# Fitting a minibinder to a Streptomyces TetR/AcrR family regulator

Target sequence: MNTVLWHIRTKDRLLGLMADSVLGEVDLEDLPGDWREQAAELLRRLRQAMLGHRDGALLVAGTFPVEPNTPAFSERLVTLLFEGCPTRKSAAWTSWSLFCFTLGLVQEEQATPAEFHDRLRETLDEQHFPGRQSVLEDYVSIDYGERFDFGIEQILHSAPATKPRPQTAK

Starting binder sequence: PRRGRPLTEAERRRLAEVFESLGFSFEQVLEAAEKNGLTAEEFEAYLSIILDSPPSDDPDQPVGELIDDAIDDAADD

In silico complex, binder last:
Amino acid sequence: MNTVLWHIRTKDRLLGLMADSVLGEVDLEDLPGDWREQAAELLRRLRQAMLGHRDGALLVAGTFPVEPNTPAFSERLVTLLFEGCPTRKSAAWTSWSLFCFTLGLVQEEQATPAEFHDRLRETLDEQHFPGRQSVLEDYVSIDYGERFDFGIEQILHSAPATKPRPQTAK
Amino acid sequence: PRRGRPLTEAERRRLAEVFESLGFSFEQVLEAAEKNGLTAEEFEAYLSIILDSPPSDDPDQPVGELIDDAIDDAADD
């Protein structure tokens, strides 16, 4: 009856299993320091797991796996954020910001946009963009590890500290 | 219509090479399948269907090409 649909879902199922196994490579234990340091280390381990696989970030982002290792990672991360985020909403949305940033940066690192350097060169010839010119060396940096650490730290320090907690936030 | 079947030894070696080209061991992917409720037999049936399937051409889901491209890259007999 559904043989054609079964075949189509077979590749999706395999890709989802592989993506979930990438999340399963992340050791959720033995996290150092306080909650910020622990969250940063957890995301660093996720980055390393994805970098260990050809197109690992595309695989994870493209399947958005809901298998067992992905919820385990998400549970560990959001629980760490309860220690520092003032509301449940803040913890949930901070975890998404960390996750999406990590995916996007690893995907950039693993992909070479065909026209990236050409587009950047074109905008560098524009006299009307003095702001970008003034930060050129940092703007074009390919030190993805340093950019990762900077972005994670920025997100972890920007969590709202005084936002009122909604009573119906469930 | 296609149906799952046991893998031959040559097919198992080929798929292990495909997984390794993506940074996975065959056992790692099998373990993930088993944690998700598949028997080893069911997992191999899924793999046989993929080998027998046409390449993905879904432009909205480029991740589907990952496995097809890895199979093509590893298929050097």
């Amino acid at each position: 009856m559904n043989t054609v649909l079964w075949h189509i879902r077979t590749k999706d199922r395999l890709l989802g299993l592989m993506a979930d196994s990438v999340l399963g490579e992340v050791d959720l234990e033995d996290l150092p320091g306080d909650w910020r340091e622990q969250a940063a280390e957890l995301l660093r381990r996720l980055r390393q797991a994805m970098l260990g696989h050809r197109d690992g970030a595309l695989l994870v982002a493209g399947t958005f796996p809901v298998e067992p290792n992905t919820p385990a990672f998400s549970e560990r991360l959001v629980t760490l954020l309860f220690e520092g985020c003032p509301t449940r909403k803040s913890a949930a949305w901070t975890s998404w910001s960390l996750f999406c940033f990590t995916l996007g940066l690893v995907q950039e690192e693993q992909a070479t946009p065909a026209e990236f350097h050409d587009r950047l060169r074109e905008t560098l010839d524009e006299q009307h963009f003095p702001g970008r010119q003034s930060v050129l060396e940092d703007y074009v940096s390919i030190d993805y590890g340093e950019r990762f650490d900077f972005g994670i730290e920025q997100i972890l320090h920007s969590a709202p500290a005084t936002k009122p907690r909604p009573q119906t936030a469930k | 219509p296609r149906r799952g079947r046991p893998l031959t030894e040559a097919e198992r070696r080929r798929l292990a090479e495909v997984f390794e080209s993506l940074g996975f061991s065959f056992e790692q992917v099998l373990e993930a399948a088993e944690k998700n409720g598949l028997t080893a037999e069911e997992f191999e049936a899924y793999l046989s269907i993929i080998l027998d399937s046409p390449p993905s051409d879904d432009p909205d889901q480029p991740v589907g090409e990952l496995i097809d491209d890895a199979i093509d890259d590893a298929a050097d007999d």

The target was a TetR/AcrR family transcriptional regulator C-terminal domain-containing protein from an unclassified Streptomyces. The site was largely helical, running from its Trp6 to Glu25 and taking in helix and loop residues between Gly52 and Pro68. Leu14, Leu15, Met18, Leu58 and Leu59 offered hydrophobic surface, with Lys11, Asp12, Arg13 and Arg54 supplying charge. The binder had 77 residues and four helices.

All structures and outcomes here were computed, and none was measured. Each round made swaps in the parent, the best design up to that point, and was judged against it.

## Around the target's Met18 and Leu17

Round 1 introduced p.Arg2Glu/p.Phe24His/p.Tyr46Trp, and the variant was expected to be a much weaker binder. The binder's loop residue Phe24 had rested against the target's Met18, Val22, His53 and Leu59, while Tyr46 in helix 3 met target Thr10 and Arg2 grazed target His7. The variant could not be placed reliably. Polar histidine may have suited that greasy pocket poorly, but the swaps could not be separated.

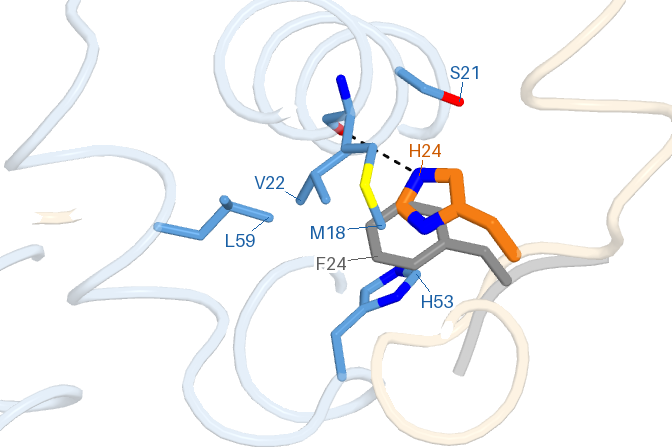
The p.Phe24His swap beside target Met18, Val22, His53 and Leu59, with the old side chain gray, the new one orange and target residues blue. Throughout, dashed lines are the polar contacts of just the one model drawn; the discussion ignores those that don't recur across predictions.

In round 2, p.Ala32Tyr gave what was expected to be a weaker binder. This helix 2 alanine had only brushed the target's Leu17 and Ser21, and tyrosine pressed against both. The added contact did not explain the loss, though the ring may have been too bulky.

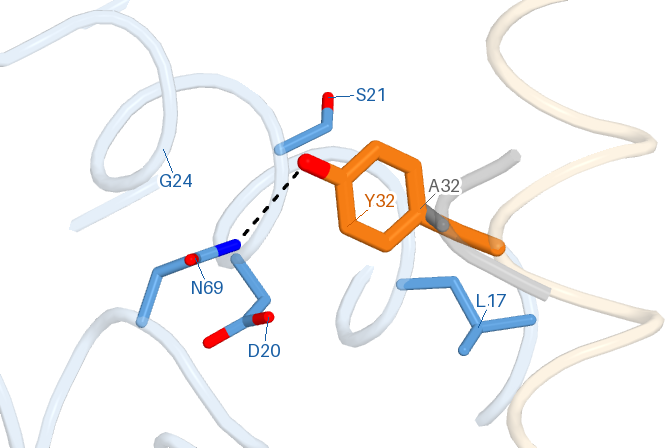
The p.Ala32Tyr swap near target Leu17, Asp20 and Ser21.

With p.Leu22His/p.Val29Phe/p.Ile49His, round 3 was expected to yield a far weaker binder. Leu22 in helix 1 had leaned on the target's Arg54, Val29 in helix 2 on its Met18, and Ile49 in helix 3 on its Trp6 and Thr10. No dependable complex emerged. Either added polarity or crowding at Met18 could have been responsible.

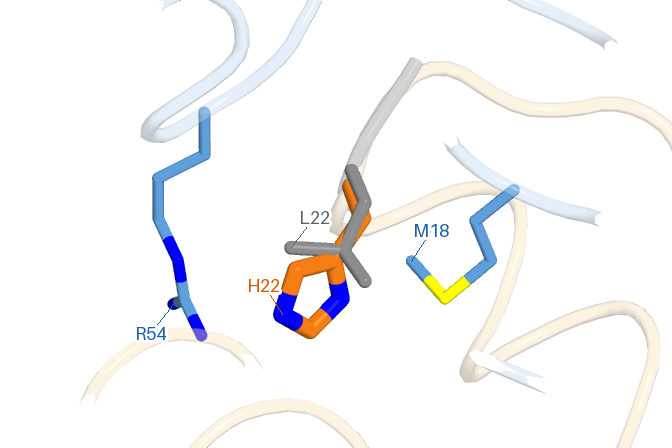
The p.Leu22His swap with target Met18 and Arg54.

## The target's Lys11 helix and its neighbors

Round 4, p.Arg2Ser/p.Gly64Gln, was expected to produce a stronger binder and became the parent. Ser2 made no lasting contact. In helix 4, Gly64 had hardly reached the target's Leu15, whereas glutamine lay along its Ile8, Lys11 and Leu15 and hydrogen-bonded to Asp12 and the Ile8 backbone. A long side chain with an amide tip plausibly suited this mixed surface, although it was not tested alone. Meanwhile, binder Ile67 left target Met18, and binder Asp73 lost its salt bridge to target Arg54.

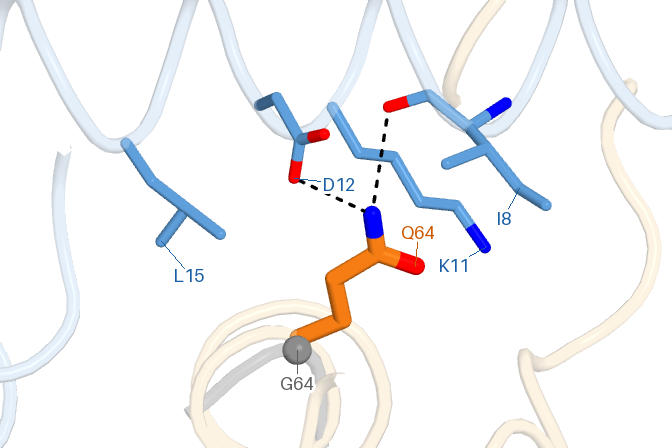
The p.Gly64Gln swap among target Ile8, Lys11, Asp12 and Leu15.

The round 5 variant, p.Leu22Phe/p.Ala32Ser/p.Ile67Leu, was expected to be a comparable binder, so the parent stayed. Phe22 added contact with the target's Met18, Ser32 hydrogen-bonded to the backbone of its Leu17, and Leu67 in helix 4 spread from its Leu14 to Lys11 and Leu15. Losses may have offset these gains, as binder Ile49 left target Trp6 and binder Leu66 left target Leu59.

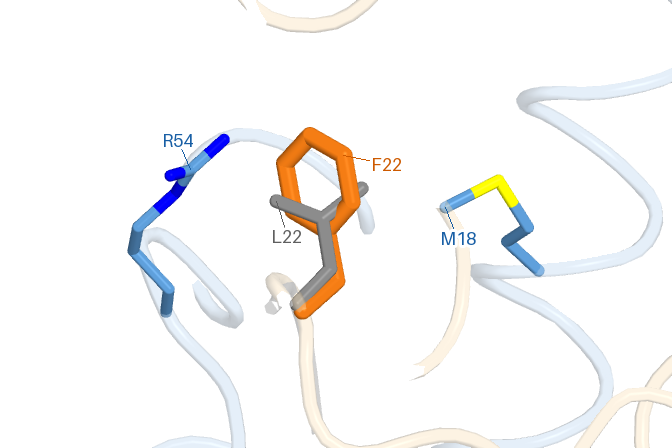
The p.Leu22Phe swap next to target Met18 and Arg54.

Round 6 made the single swap p.Ile50Arg, and a much weaker binder was expected. Ile50 in helix 3 had nestled among the target's Thr10, Lys11 and Leu14, and with arginine there was no credible docked arrangement. Arginine probably both spoiled the hydrophobic fit and brought positive charge too close to Lys11.

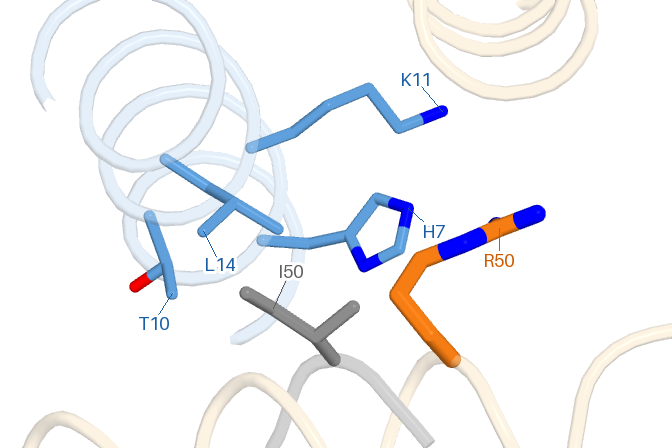
The p.Ile50Arg swap facing target His7, Thr10, Lys11 and Leu14.

## Binder helices 3 and 4

For p.Tyr46Phe/p.Val63Ile in round 7, the expectation was a binder of similar strength, and neither swap was kept. Phe46 retained tyrosine's contacts with the target's Thr10 and Arg13 and added Leu14. In helix 4, Ile63 held the target's Leu15 and Leu58 but gave up Leu59 and Gly62. Both swaps seemed tolerable, unless their effects canceled.

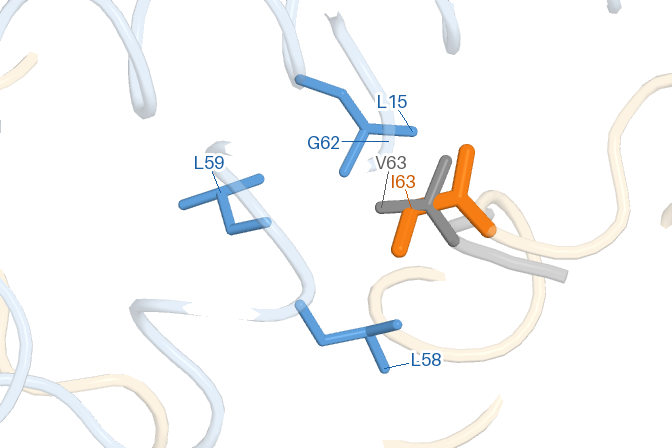
The p.Val63Ile swap against target Leu15, Leu58, Leu59 and Gly62.

Round 8 tried p.Tyr46Asp, which was expected to make a stronger binder and was carried forward. Aspartate still touched the target's Thr10 but lost the ring's contact with Arg13. Binder Asn36 also traded simple contact with target Glu67 for a hydrogen bond to its backbone. An acid near the target's positive Arg13 was probably favorable, though no salt bridge appeared in this round.

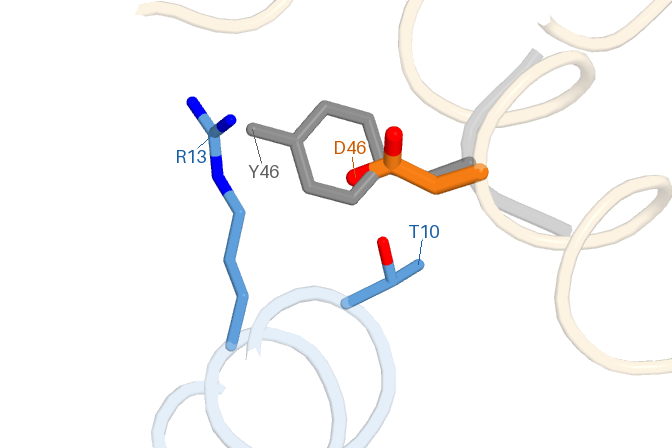
The p.Tyr46Asp swap beside target Thr10 and Arg13.

The pair p.Val63Ile/p.Gln64Ala in round 9 was expected to give a weaker binder. Ile63 gained the target's Leu15 while losing Leu59 and Gly62. Ala64 merely skimmed the target's Lys11 and Leu15, without glutamine's hydrogen bonds to Ile8 and Asp12. Since Ile63 had appeared in the neutral round 7, losing glutamine was the likelier cause.

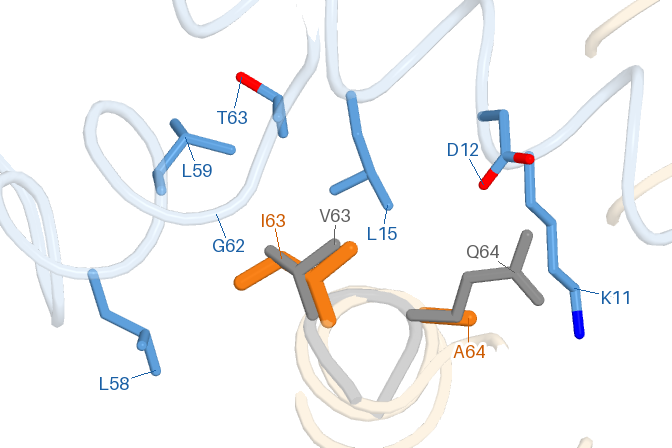
The p.Val63Ile/p.Gln64Ala swaps with target Lys11, Asp12, Leu15, Leu58 and Leu59.

Round 10 combined p.Gln28Ser/p.Ile49Ala/p.Asp68Leu and was expected to leave a far weaker binder. In helix 2, Ser28 lacked glutamine's hydrogen bond to the target's Glu25. Ala49 scarcely reached the target's Trp6 and no longer met Thr10. In helix 4, Leu68 touched target Lys11 but could not replace aspartate's salt bridge. Binder Phe19, Val63 and Gln64 lost contacts too, so the damage looked widespread.

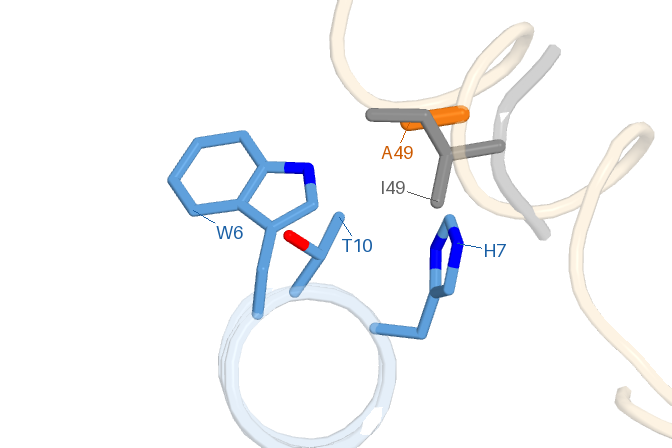
The p.Ile49Ala swap near target Trp6, His7 and Thr10.

## The target's His53 loop and Trp6

In round 11, p.Ser2Pro/p.Leu22Phe/p.Gly23Asn was expected to be a stronger binder, and it became the parent. Pro2 settled against the target's Trp6, which serine had only grazed. Phe22 reached the target's Met18 and stayed against Arg54, though a backbone hydrogen bond to Arg54 disappeared. Asn23, in the loop after helix 1, kept glycine's backbone bond to target His53 and added a hydrogen bond to the backbone of target Gly52. Each was a plausible gain, but none was isolated, and Phe22 had also featured in the neutral round 5.

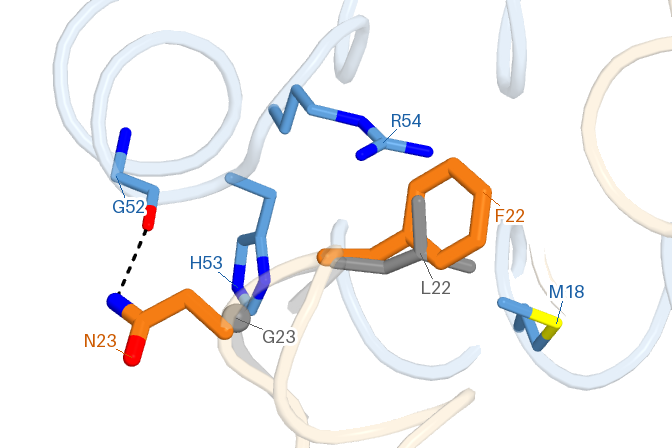
The p.Leu22Phe/p.Gly23Asn swaps alongside target Met18, Gly52, His53 and Arg54.

A much weaker binder was expected from round 12, p.Pro2Lys/p.Phe43Tyr/p.Ala70Glu. Lys2 exchanged proline's packing against target Trp6 for a backbone hydrogen bond. Tyr43 in helix 3 lost a faint contact with target Leu14, and binder Val63 left target Leu58. Glu70 in helix 4 gained a salt bridge to target Arg54, which did not rescue the combination. These modest changes did not readily explain so large a drop.

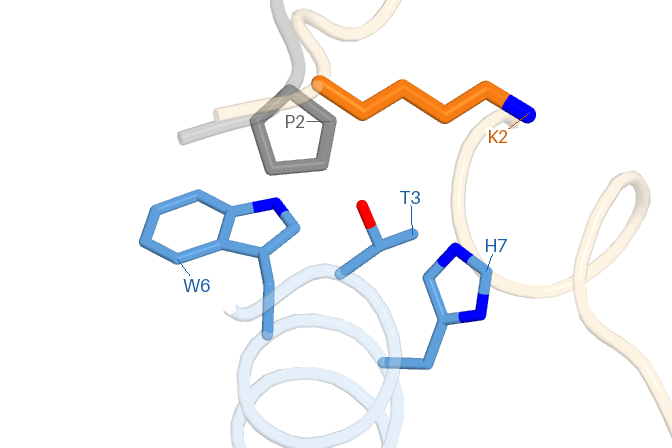
The p.Pro2Lys swap near target Thr3, Trp6 and His7.

## The binder's aromatics and the target's Leu14 and Met18

Round 13 brought p.Phe19Ile/p.Gln28Tyr/p.Leu66His, expected to be a far weaker binder. Phe19 in helix 1 had covered the target's Leu14 and Met18, while isoleucine held neither. Tyr28 touched target Glu25 without glutamine's hydrogen bonds to it and Ser21. His66 in helix 4 hydrogen-bonded to target Asp55 but lost Leu58. Reduced hydrophobic cover and lost hydrogen bonds may both have contributed.

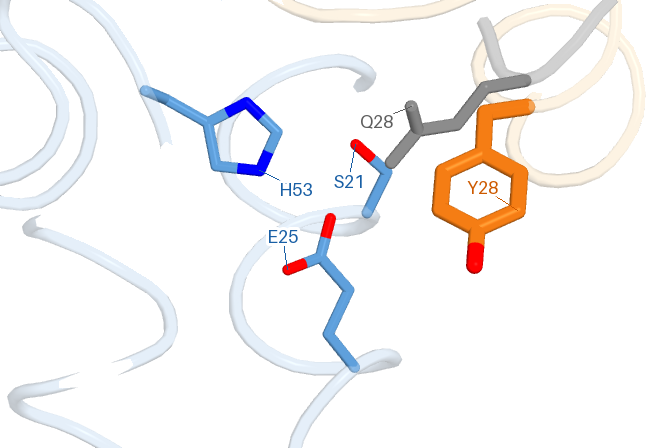
The p.Gln28Tyr swap with target Ser21, Glu25 and His53.

The swaps of round 14, p.Phe22Gln/p.Ala33Lys/p.Asp68Asn, were expected to make a much weaker binder. They removed the ring lying against the target's Met18 and Arg54, put a long cation in helix 2 near its Leu17, and neutralized the partner of its Lys11. The binding geometry became too uncertain to read new contacts or assign blame.

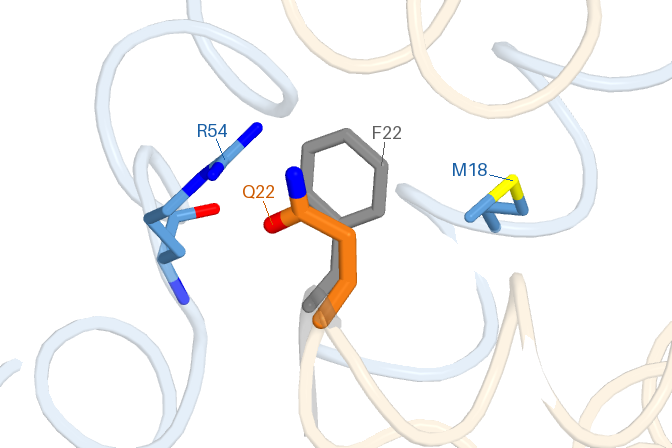
The p.Phe22Gln swap beside target Met18 and Arg54.

After p.Phe22Tyr/p.Phe24His/p.Ile49Phe in round 15, the design was expected to be a far weaker binder. Tyr22 kept phenylalanine's contacts, and Phe49 extended from the target's Thr10 to Trp6 and His7. His24 hydrogen-bonded to the target's Ser21, His53 and Met18 backbone, but abandoned Val22 and Leu59. As in round 1, histidine here accompanied a large loss, suggesting that polar bonds were a poor trade for hydrophobic filling, though it was never tried alone.

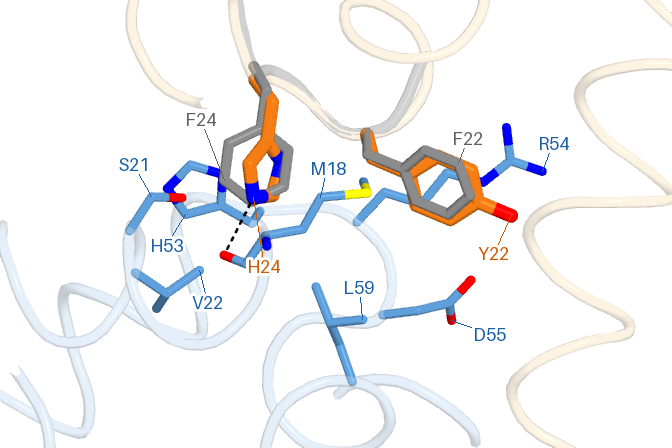
The p.Phe22Tyr/p.Phe24His swaps among target Met18, Ser21, Val22, His53, Arg54 and Leu59.

Round 16 tested p.Phe19Trp/p.Phe22Ile/p.Pro54Met, and a much weaker binder was expected. Trp19 and Ile22 both lost the target's Met18, and Ile22 also lost the backbone bond to its His53. Met54, in the loop after helix 3, dropped proline's backbone bond to target Lys11. The binder shifted, pulling its Ile49 and Val63 off their partners, perhaps because the reshaped side chains no longer fitted the original seat.

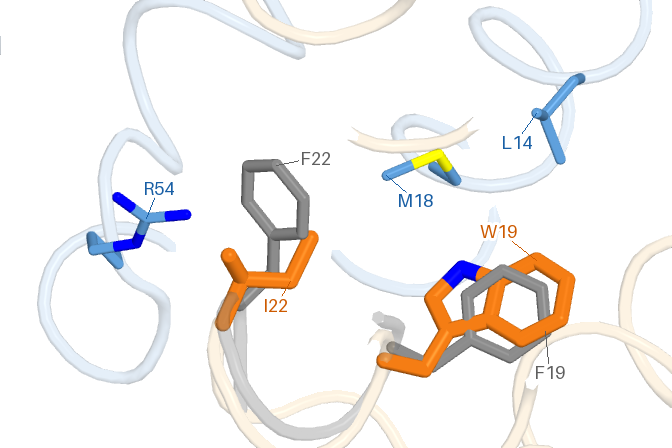
The p.Phe19Trp/p.Phe22Ile swaps near target Leu14, Met18 and Arg54.

## What the target asked of a binder

The best design came from round 11 and differed from the start by p.Arg2Pro/p.Leu22Phe/p.Gly23Asn/p.Tyr46Asp/p.Gly64Gln. It was expected to be a far stronger binder than the starting design, and its interface was predicted with confidence.

Final binder sequence: PPRGRPLTEAERRRLAEVFESFNFSFEQVLEAAEKNGLTAEEFEADLSIILDSPPSDDPDQPVQELIDDAIDDAADD

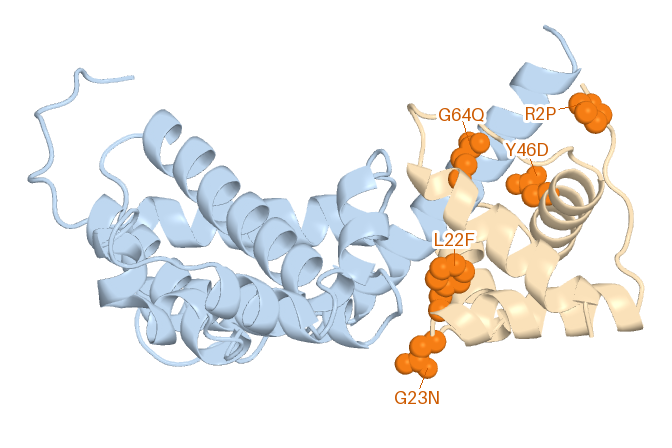
The final complex, with the target pale blue, the binder pale orange and side chains that differ from the start as orange spheres.

The predictions favored a hydrophobic center. Binder Phe19, Phe22, Phe24 and Val29 surrounded the target's Met18, while binder Leu47, Ile50, Val63, Leu66 and Ile67 covered its Leu14, Leu15 and Leu58. At the edge, binder Pro2 met target Trp6.

Around that center they favored matched polar groups. Binder Asp46 formed a salt bridge with target Arg13 in the final model, as did binder Asp68 with target Lys11. Binder amides supplied hydrogen bonds: Gln64 to the target's Ile8 and Asp12, Asn23 to its Gly52, and Gln28 to its Ser21 and Glu25.

The clearest things to avoid in the binder were arginine at 50 and tyrosine at 32, each tested alone. Combined swaps also argued, less directly, against polar residues at 22 and 24, replacing Phe19, shortening Gln64 and removing the charge at 68. Extra contacts did not by themselves bring stronger predicted binding.